Biochemist: A serine on our target, a bacterial STAS domain-containing protein, offers both its side chain and its backbone for hydrogen bonding to a 67-residue minibinder.

The target sequence is: MPEFSVTTEIRDQPRVVIVRTVGYIDDHAGEKIKKVVQALMEKGEKNFLFSFGGSPVINSTGIACLLEVCEEIGFSLQGKVAFCCLSKAIAEVFRMMGITSVYQIYDQEESALPGFSR

The starting binder is: MSEEERRRKRRERLRLLVRFIRAIRSGDEDPEDVYREMVRKFPEESDDPEDIELLYFLYNFVVEENQ

Structural biologist: Every structure and outcome here is a computed prediction, untested by experiment. That serine is target Ser60, and its partner is binder Glu65. The binder's first and third helices cover a largely nonpolar surface beside it, while arginines reach target Glu68 and Glu71. Replacements are always in the binder, and each mutant is compared with the parent sequence, the best design so far.

Biochemist: Val18, on the first helix, rests against target Ala64, Leu67 and Glu68, and Leu58, on the third, against target Met97. How do you rate Val18→Leu/Leu58→Glu?

Structural biologist: Harmful to predicted binding, so the parent sequence stays. No reliable bound arrangement emerges. A charge beside methionine may be costly, or the larger leucine may fit poorly.

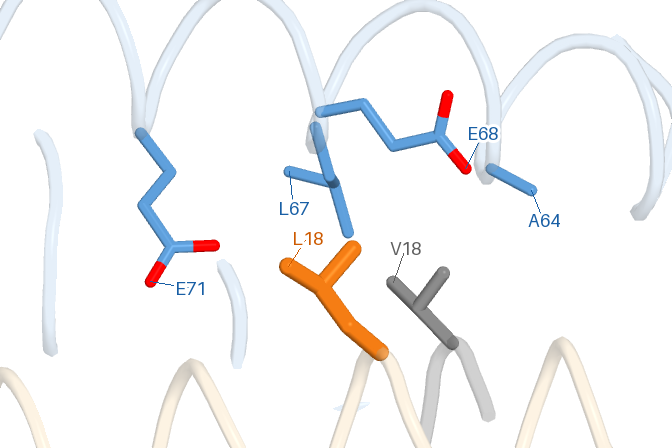
Val18→Leu near target Ala64, Leu67 and Glu68, with the old side chain gray, the new one orange and target residues blue. The close-ups each come from a single predicted structure, whose polar contacts are dashed; a bond that most other predictions lack is treated as absent in the text.

Biochemist: Arg11 grazes target Glu71, Phe75 and Val102, while Leu54 touches target Met96. Characterise the effect of Arg11→Trp/Leu54→Ser.

Structural biologist: Neutral: modelled binding is about the same, and neither is kept. Tryptophan lies against target Glu71, Val102 and Tyr103, and serine hydrogen-bonds to the backbone of target Met96. Binder Phe61 loses target Ile63, so gains and losses may cancel.

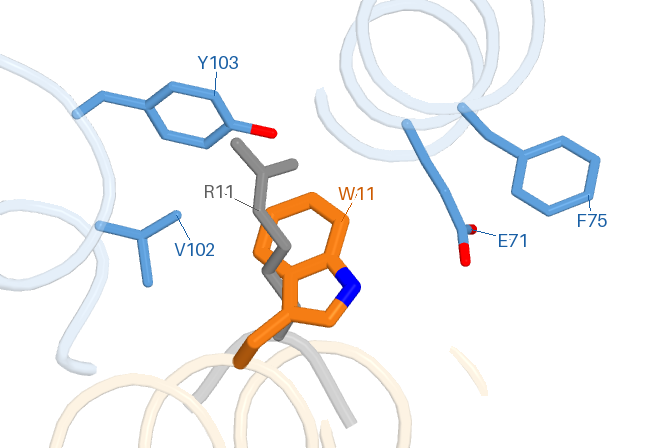
Arg11→Trp with target Glu71, Phe75, Val102 and Tyr103.

Biochemist: On the first helix, Leu14 nestles against target Ile99 and Val102, and Leu17 just reaches target Met97. Is Leu14→Ser/Leu17→Phe a stronger binder than the parent sequence, or a weaker one?

Structural biologist: A weaker one, by prediction, with no dependable placement on the target. Small, polar serine probably leaves a hydrophobic patch uncovered, though phenylalanine's bulk could also matter.

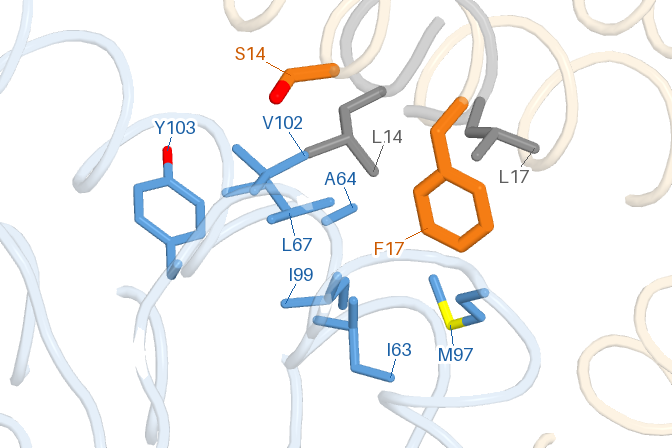
Leu14→Ser/Leu17→Phe with target Leu67, Met97, Ile99 and Val102.

Biochemist: Arg22 forms a salt bridge with target Glu68, and Phe61 covers target Asn59, Ser60, Ile63 and Val93. Would Arg22→His/Phe61→Ile help or hurt?

Structural biologist: Neither, really, as computed, so the parent sequence stands. Histidine hydrogen-bonds to target Glu68, and isoleucine keeps only target Asn59 and Ser60. New salt bridges, from binder Arg11 to target Glu71 and binder Arg25 to target Asp27, may compensate.

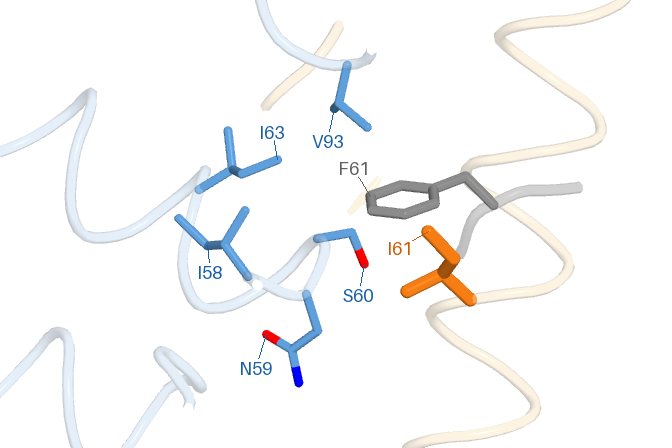
Phe61→Ile with target Asn59, Ser60, Ile63 and Val93.

Biochemist: Arg15 and Arg22 pair with target Glu71 and Glu68, while Ile21 and Glu65 meet target Ser60. Rate Arg15→Glu/Ile21→Val/Arg22→Ala/Glu65→Asp.

Structural biologist: Harmful, the prediction says, and the complex is too uncertain to read. Plausibly the new glutamate repels target Glu71, alanine gives up a salt bridge, and the shorter valine and aspartate struggle to reach the serine. Their effects cannot be separated.

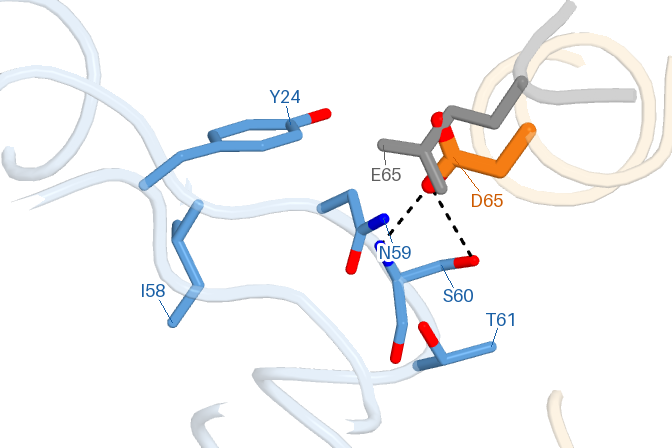
Glu65→Asp with target Asn59, Ser60 and Thr61.

Biochemist: Characterise Arg15→Thr/Val18→His, which changes the partner of target Glu71 and the valine against target Ala64, Leu67 and Glu68.

Structural biologist: Unfavourable: binding is expected to suffer, and the mutant finds no convincing position. Threonine cannot form the salt bridge, and histidine may be too large and polar for the valine's place.

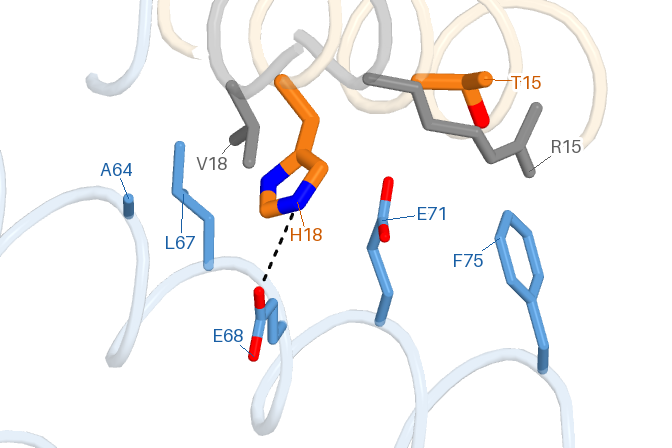
Arg15→Thr/Val18→His with target Ala64, Leu67, Glu68 and Glu71.

Biochemist: Leu17 only brushes target Met97. Does Leu17→Ile alone make a stronger binder or a weaker one?

Structural biologist: A stronger one, as modelled, and it becomes the parent sequence. Isoleucine settles against target Met97, and binder Ile21 gains target Thr61. Branching closer to the backbone seems to put the same hydrophobic volume where the methionine can use it.

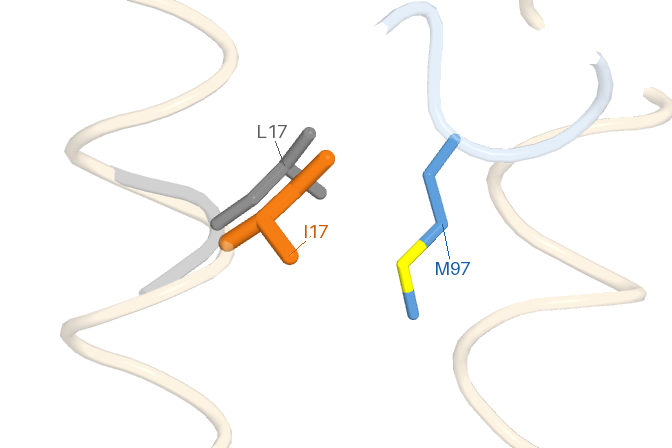
Leu17→Ile with target Met97.

Biochemist: Now Arg11 touches target Val102, and Leu58 skims target Met97. Val18 and Arg22 still meet target Glu68, with Arg22 also near target Lys34. Would Arg11→Ala/Val18→Asp/Arg22→Asn/Leu58→Trp help or hurt?

Structural biologist: Hurt, by a large predicted margin, leaving no trustworthy contacts. One suspect among several is aspartate, which brings negative charge beside target Glu68 just as that residue loses its arginine partner.

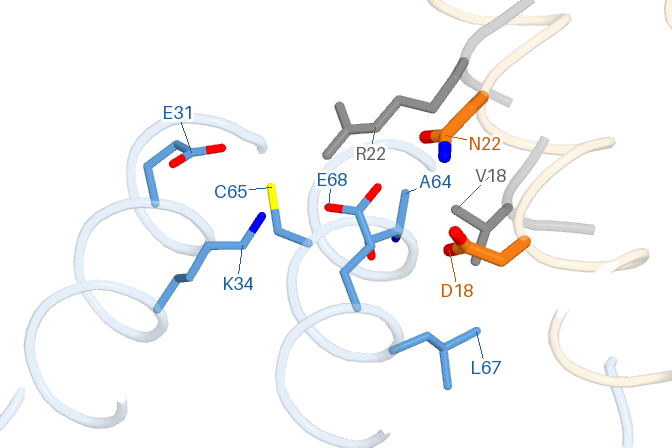
Val18→Asp/Arg22→Asn, laid onto the earlier design's pose, with target Lys34, Ala64, Leu67 and Glu68.

Biochemist: With Arg11 against target Val102 and Arg15 paired with target Glu71, how do you rate Arg11→Leu/Arg15→Gln?

Structural biologist: Harmful to computed binding. Leucine finds no lasting contact, glutamine hardly reaches target Glu71, and binder Ile21 loses target Thr61. The missing salt bridge is a likely contributor, though it isn't isolated.

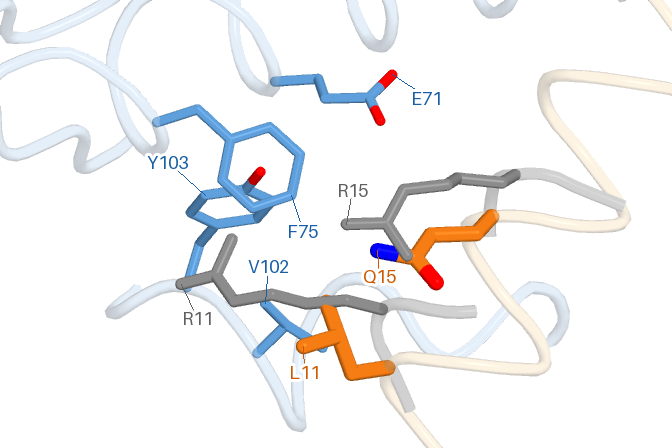
Arg11→Leu/Arg15→Gln with target Glu71, Phe75 and Val102.

Biochemist: Characterise Arg11→Lys/Arg36→Glu. The first arginine touches target Val102, and the other, on the second helix, has no regular target partner.

Structural biologist: Neutral: expected binding is essentially unaltered, and the parent sequence remains. Lysine keeps the contact with target Val102, probably because its long hydrocarbon stem resembles arginine's. The glutamate stays out of the interface.

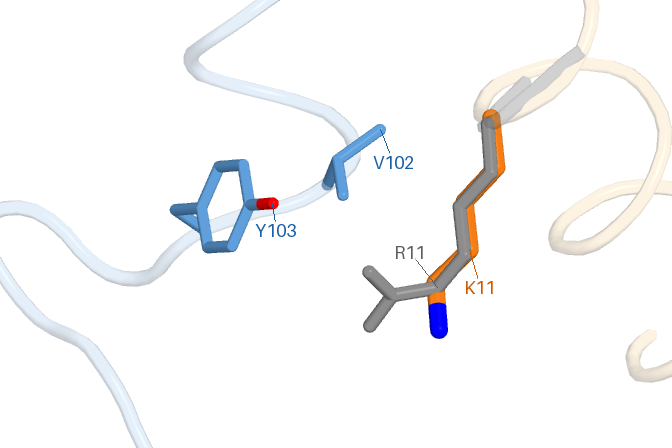
Arg11→Lys with target Val102 and Tyr103.

Biochemist: Ile17 leans on target Met97, while Glu65 touches target Asn59 and hydrogen-bonds to target Ser60. Is Ile17→Val/Glu65→Asn stronger or weaker?

Structural biologist: Weaker, in the prediction. Valine scarcely reaches the methionine, and asparagine only grazes target Tyr24 and Asn59, losing the hydrogen bonds. Binder Phe57 also slips off target Val93. Both new side chains may simply be too short.

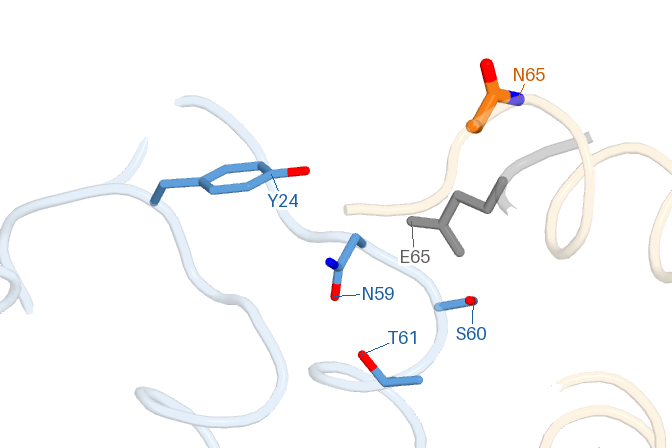
Glu65→Asn with target Tyr24, Asn59 and Ser60.

Biochemist: Arg25, late in the first helix, lies against target Thr61, and Asp30 is in a loop with no steady partner on the target. Would Arg25→Tyr/Asp30→Pro help or hurt?

Structural biologist: Help, as predicted, and both join the parent sequence. Tyrosine still meets target Thr61, and proline stays off the target. The ring might offer a firmer surface, or proline might stiffen the loop, but the contacts don't decide it.

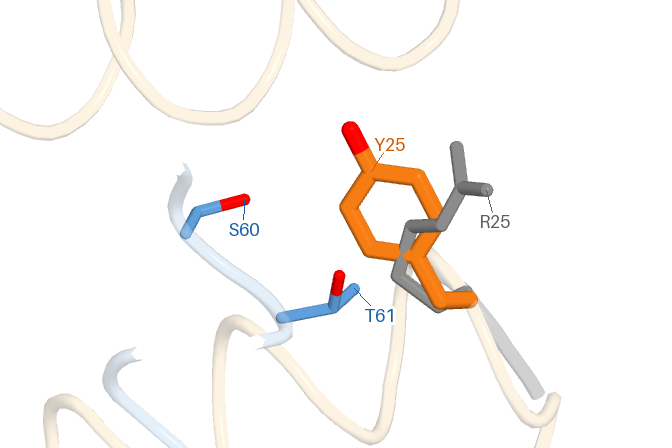
Arg25→Tyr with target Ser60 and Thr61.

Biochemist: Arg7, early in the first helix, makes no consistent target contact. Rate Arg7→Leu.

Structural biologist: Beneficial to modelled binding, so it is carried forward. Leucine reaches target Val102, which binder Leu14 also covers. It probably extends the hydrophobic face of the helix, shielding more of that valine from water.

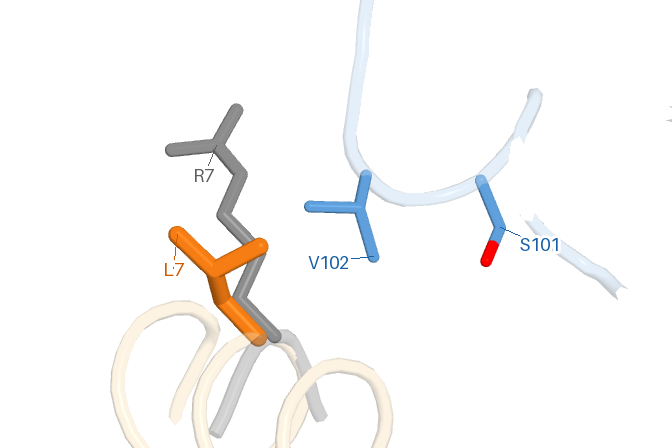
Arg7→Leu with target Ser101 and Val102.

Biochemist: Arg10 touches target Ser101 and hydrogen-bonds to its backbone. Leu54 and Leu58 now both meet target Met97, and Val62 brushes target Ser60. Characterise Arg10→Lys/Leu54→Val/Leu58→Ala/Val62→Thr.

Structural biologist: Favourable: predicted binding improves, and all are kept. Lysine stays on target Ser101 without the hydrogen bond. Valine and alanine retain target Met97, valine adds target Gly98, and threonine still only skims target Ser60. Binder Phe61 loses target Ile63. Smaller side chains may seat the third helix better around the methionine, but no single replacement can take credit.

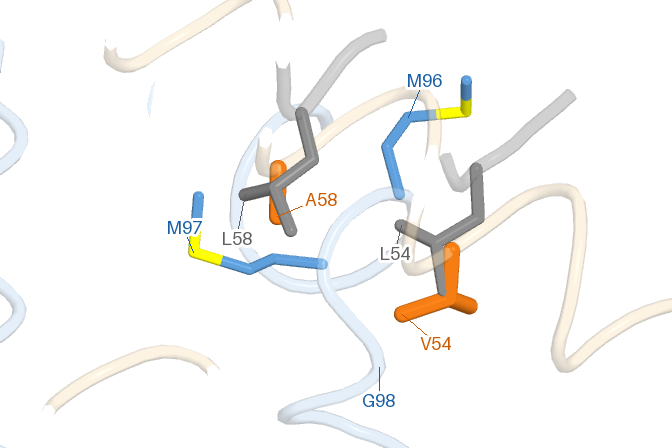
Leu54→Val/Leu58→Ala with target Met96, Met97 and Gly98.

Biochemist: Tyr35 and Arg36, on the second helix, have no stable target contacts. Is Tyr35→Leu/Arg36→Glu stronger or weaker than the parent sequence?

Structural biologist: Stronger, as computed, and it takes over as the parent sequence. Neither new residue engages the target, though binder Phe61 regains target Ile63. An indirect effect through helix packing or overall charge is possible. Arg36→Glu appeared earlier in a neutral mutant, but in a different background.

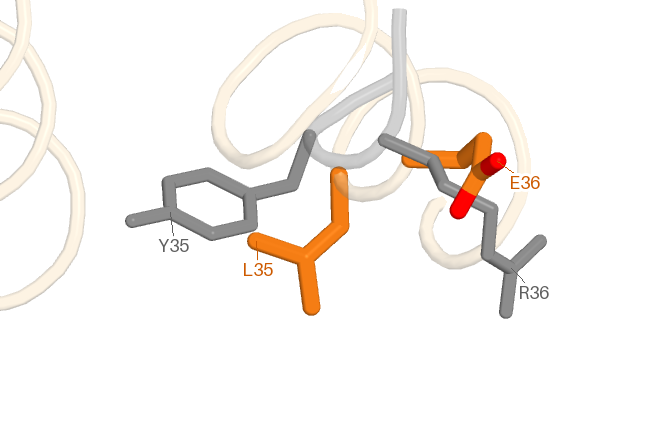
Tyr35→Leu/Arg36→Glu, with no target residue close enough to draw.

Biochemist: Arg15 pairs with target Glu71, and Val18 sits on target Ala64, Leu67 and Glu68. Ile21 covers target Ser60, Thr61 and Ala64, and Phe57 spans target Val93, Met96 and Met97. Would Arg15→Gly/Val18→Leu/Ile21→Leu/Phe57→His help or hurt?

Structural biologist: It is expected to hurt badly. The salt bridge disappears, and histidine keeps only target Met96. Binder Leu18 retains the valine's partners, but Leu21 shifts to target Ala64 and Met97, and binder Leu7 loses target Val102. Lost charge pairing and thinner packing probably add up, and glycine may also loosen the helix.

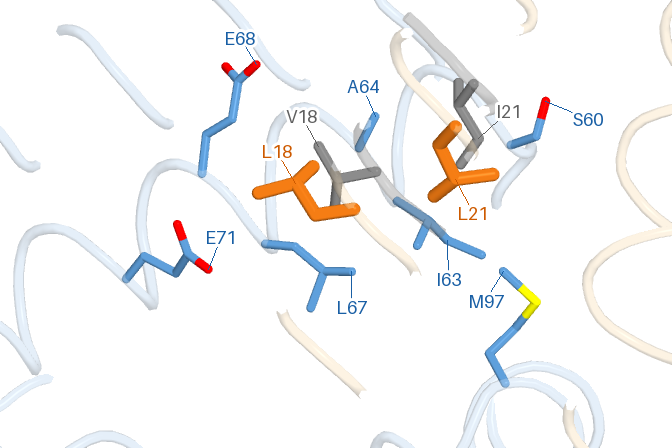
Val18→Leu/Ile21→Leu with target Ser60, Ala64, Leu67, Glu68 and Met97.

Biochemist: Asp28 lies in the loop after the first helix, without a lasting target contact. Rate Asp28→Glu.

Structural biologist: Very harmful to predicted binding. Glutamate doesn't engage the target either. Binder Tyr25 gains a hydrogen bond to target Ser60, while binder Ala58 and Phe61 lose target Met97 and Ile63, respectively. Those shifts hardly explain so large a drop; perhaps aspartate supports the loop's shape.

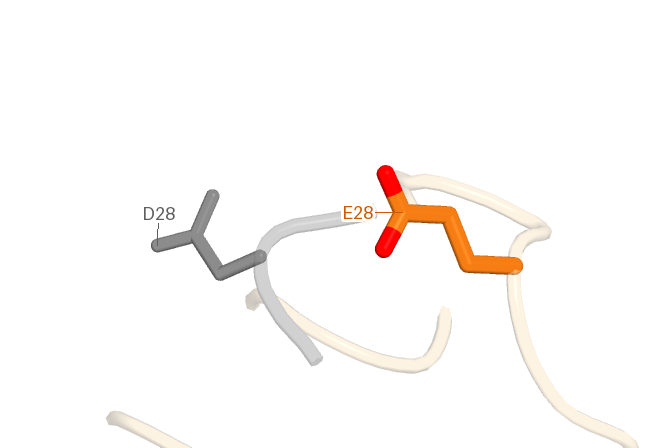
Asp28→Glu, with the old binder laid onto the new pose and no target residue near enough to draw.

Biochemist: Glu3, near the binder's amino terminus, has no regular contact with the target. Characterise Glu3→Pro.

Structural biologist: Neutral: computed binding hardly moves, and it isn't adopted. Proline also stays clear of the target, and is probably tolerated because a helix's first turn doesn't need the backbone amide hydrogen it lacks.

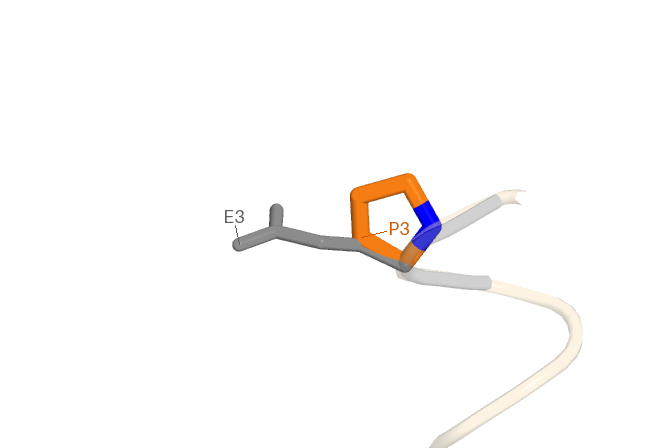
Glu3→Pro, with no target residue within drawing range.

Biochemist: Glu45, on the second helix, also lacks a steady target partner. Is Glu45→Ile a stronger binder or a weaker one?

Structural biologist: A much weaker one, by prediction. Isoleucine stays off the target, binder Tyr25 gains a hydrogen bond to target Ser60, and binder Ala58 loses target Met97. The contacts leave the size of this loss unexplained, though the binder's own fold might be affected.

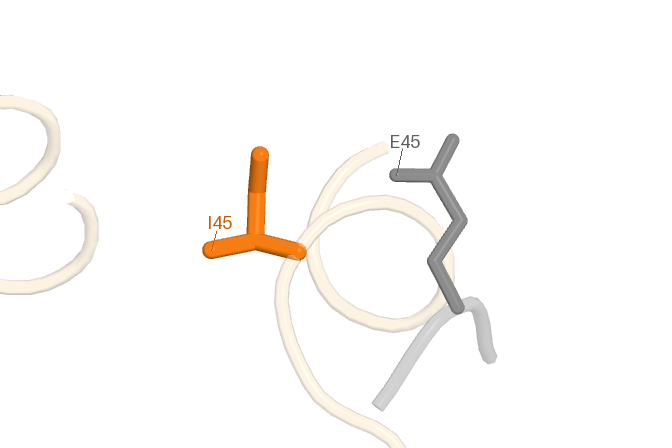
Glu45→Ile, with the old binder laid onto the new pose and no target residue close enough to show.

Biochemist: Which design comes out best overall?

Structural biologist: The one carrying Arg7→Leu/Arg10→Lys/Leu17→Ile/Arg25→Tyr/Asp30→Pro/Tyr35→Leu/Arg36→Glu/Leu54→Val/Leu58→Ala/Val62→Thr. It is predicted to bind far better than the starting design, with a confidently modelled interface.

Its sequence is: MSEEERLRKKRERLRLIVRFIRAIYSGDEPPEDVLEEMVRKFPEESDDPEDIEVLYFAYNFTVEENQ

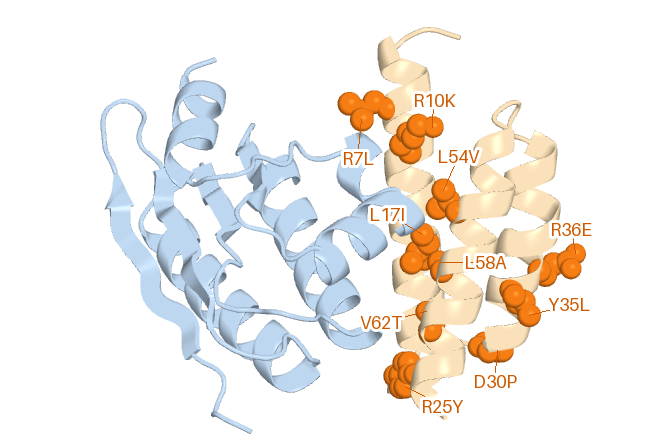
The whole final complex, with the target pale blue, the binder pale orange and side chains that differ from the start as orange spheres.

Biochemist: So what does this target want from a binder?

Structural biologist: The predictions favour a long hydrophobic face on the first helix. Binder Leu7 and Leu14 cover the region around target Val102, binder Ile17 meets target Met97, and binder Val18, Ile21 and Tyr25 follow the target helix from Glu68 back to Ser60. The single replacements that help are leucine at position 7 and isoleucine at 17. On the third helix, the best design places Phe57 and Phe61 over target Val93 and Met97, with small residues at binder positions 54 and 58, although a mutant with isoleucine at 61 is tolerated.

Around that core, they favour binder Arg15 opposite target Glu71, a salt-bridging or hydrogen-bonding residue at binder position 22 for target Glu68, and the full reach of binder Glu65 to target Ser60. They disfavour mutants that put polar or charged residues at binder positions 14 and 18, enlarge Val18, remove Arg15 or shorten Glu65, though each of those changes comes with others. They also favour keeping binder Asp28 and Glu45, where a single replacement outside the interface can sharply weaken predicted binding.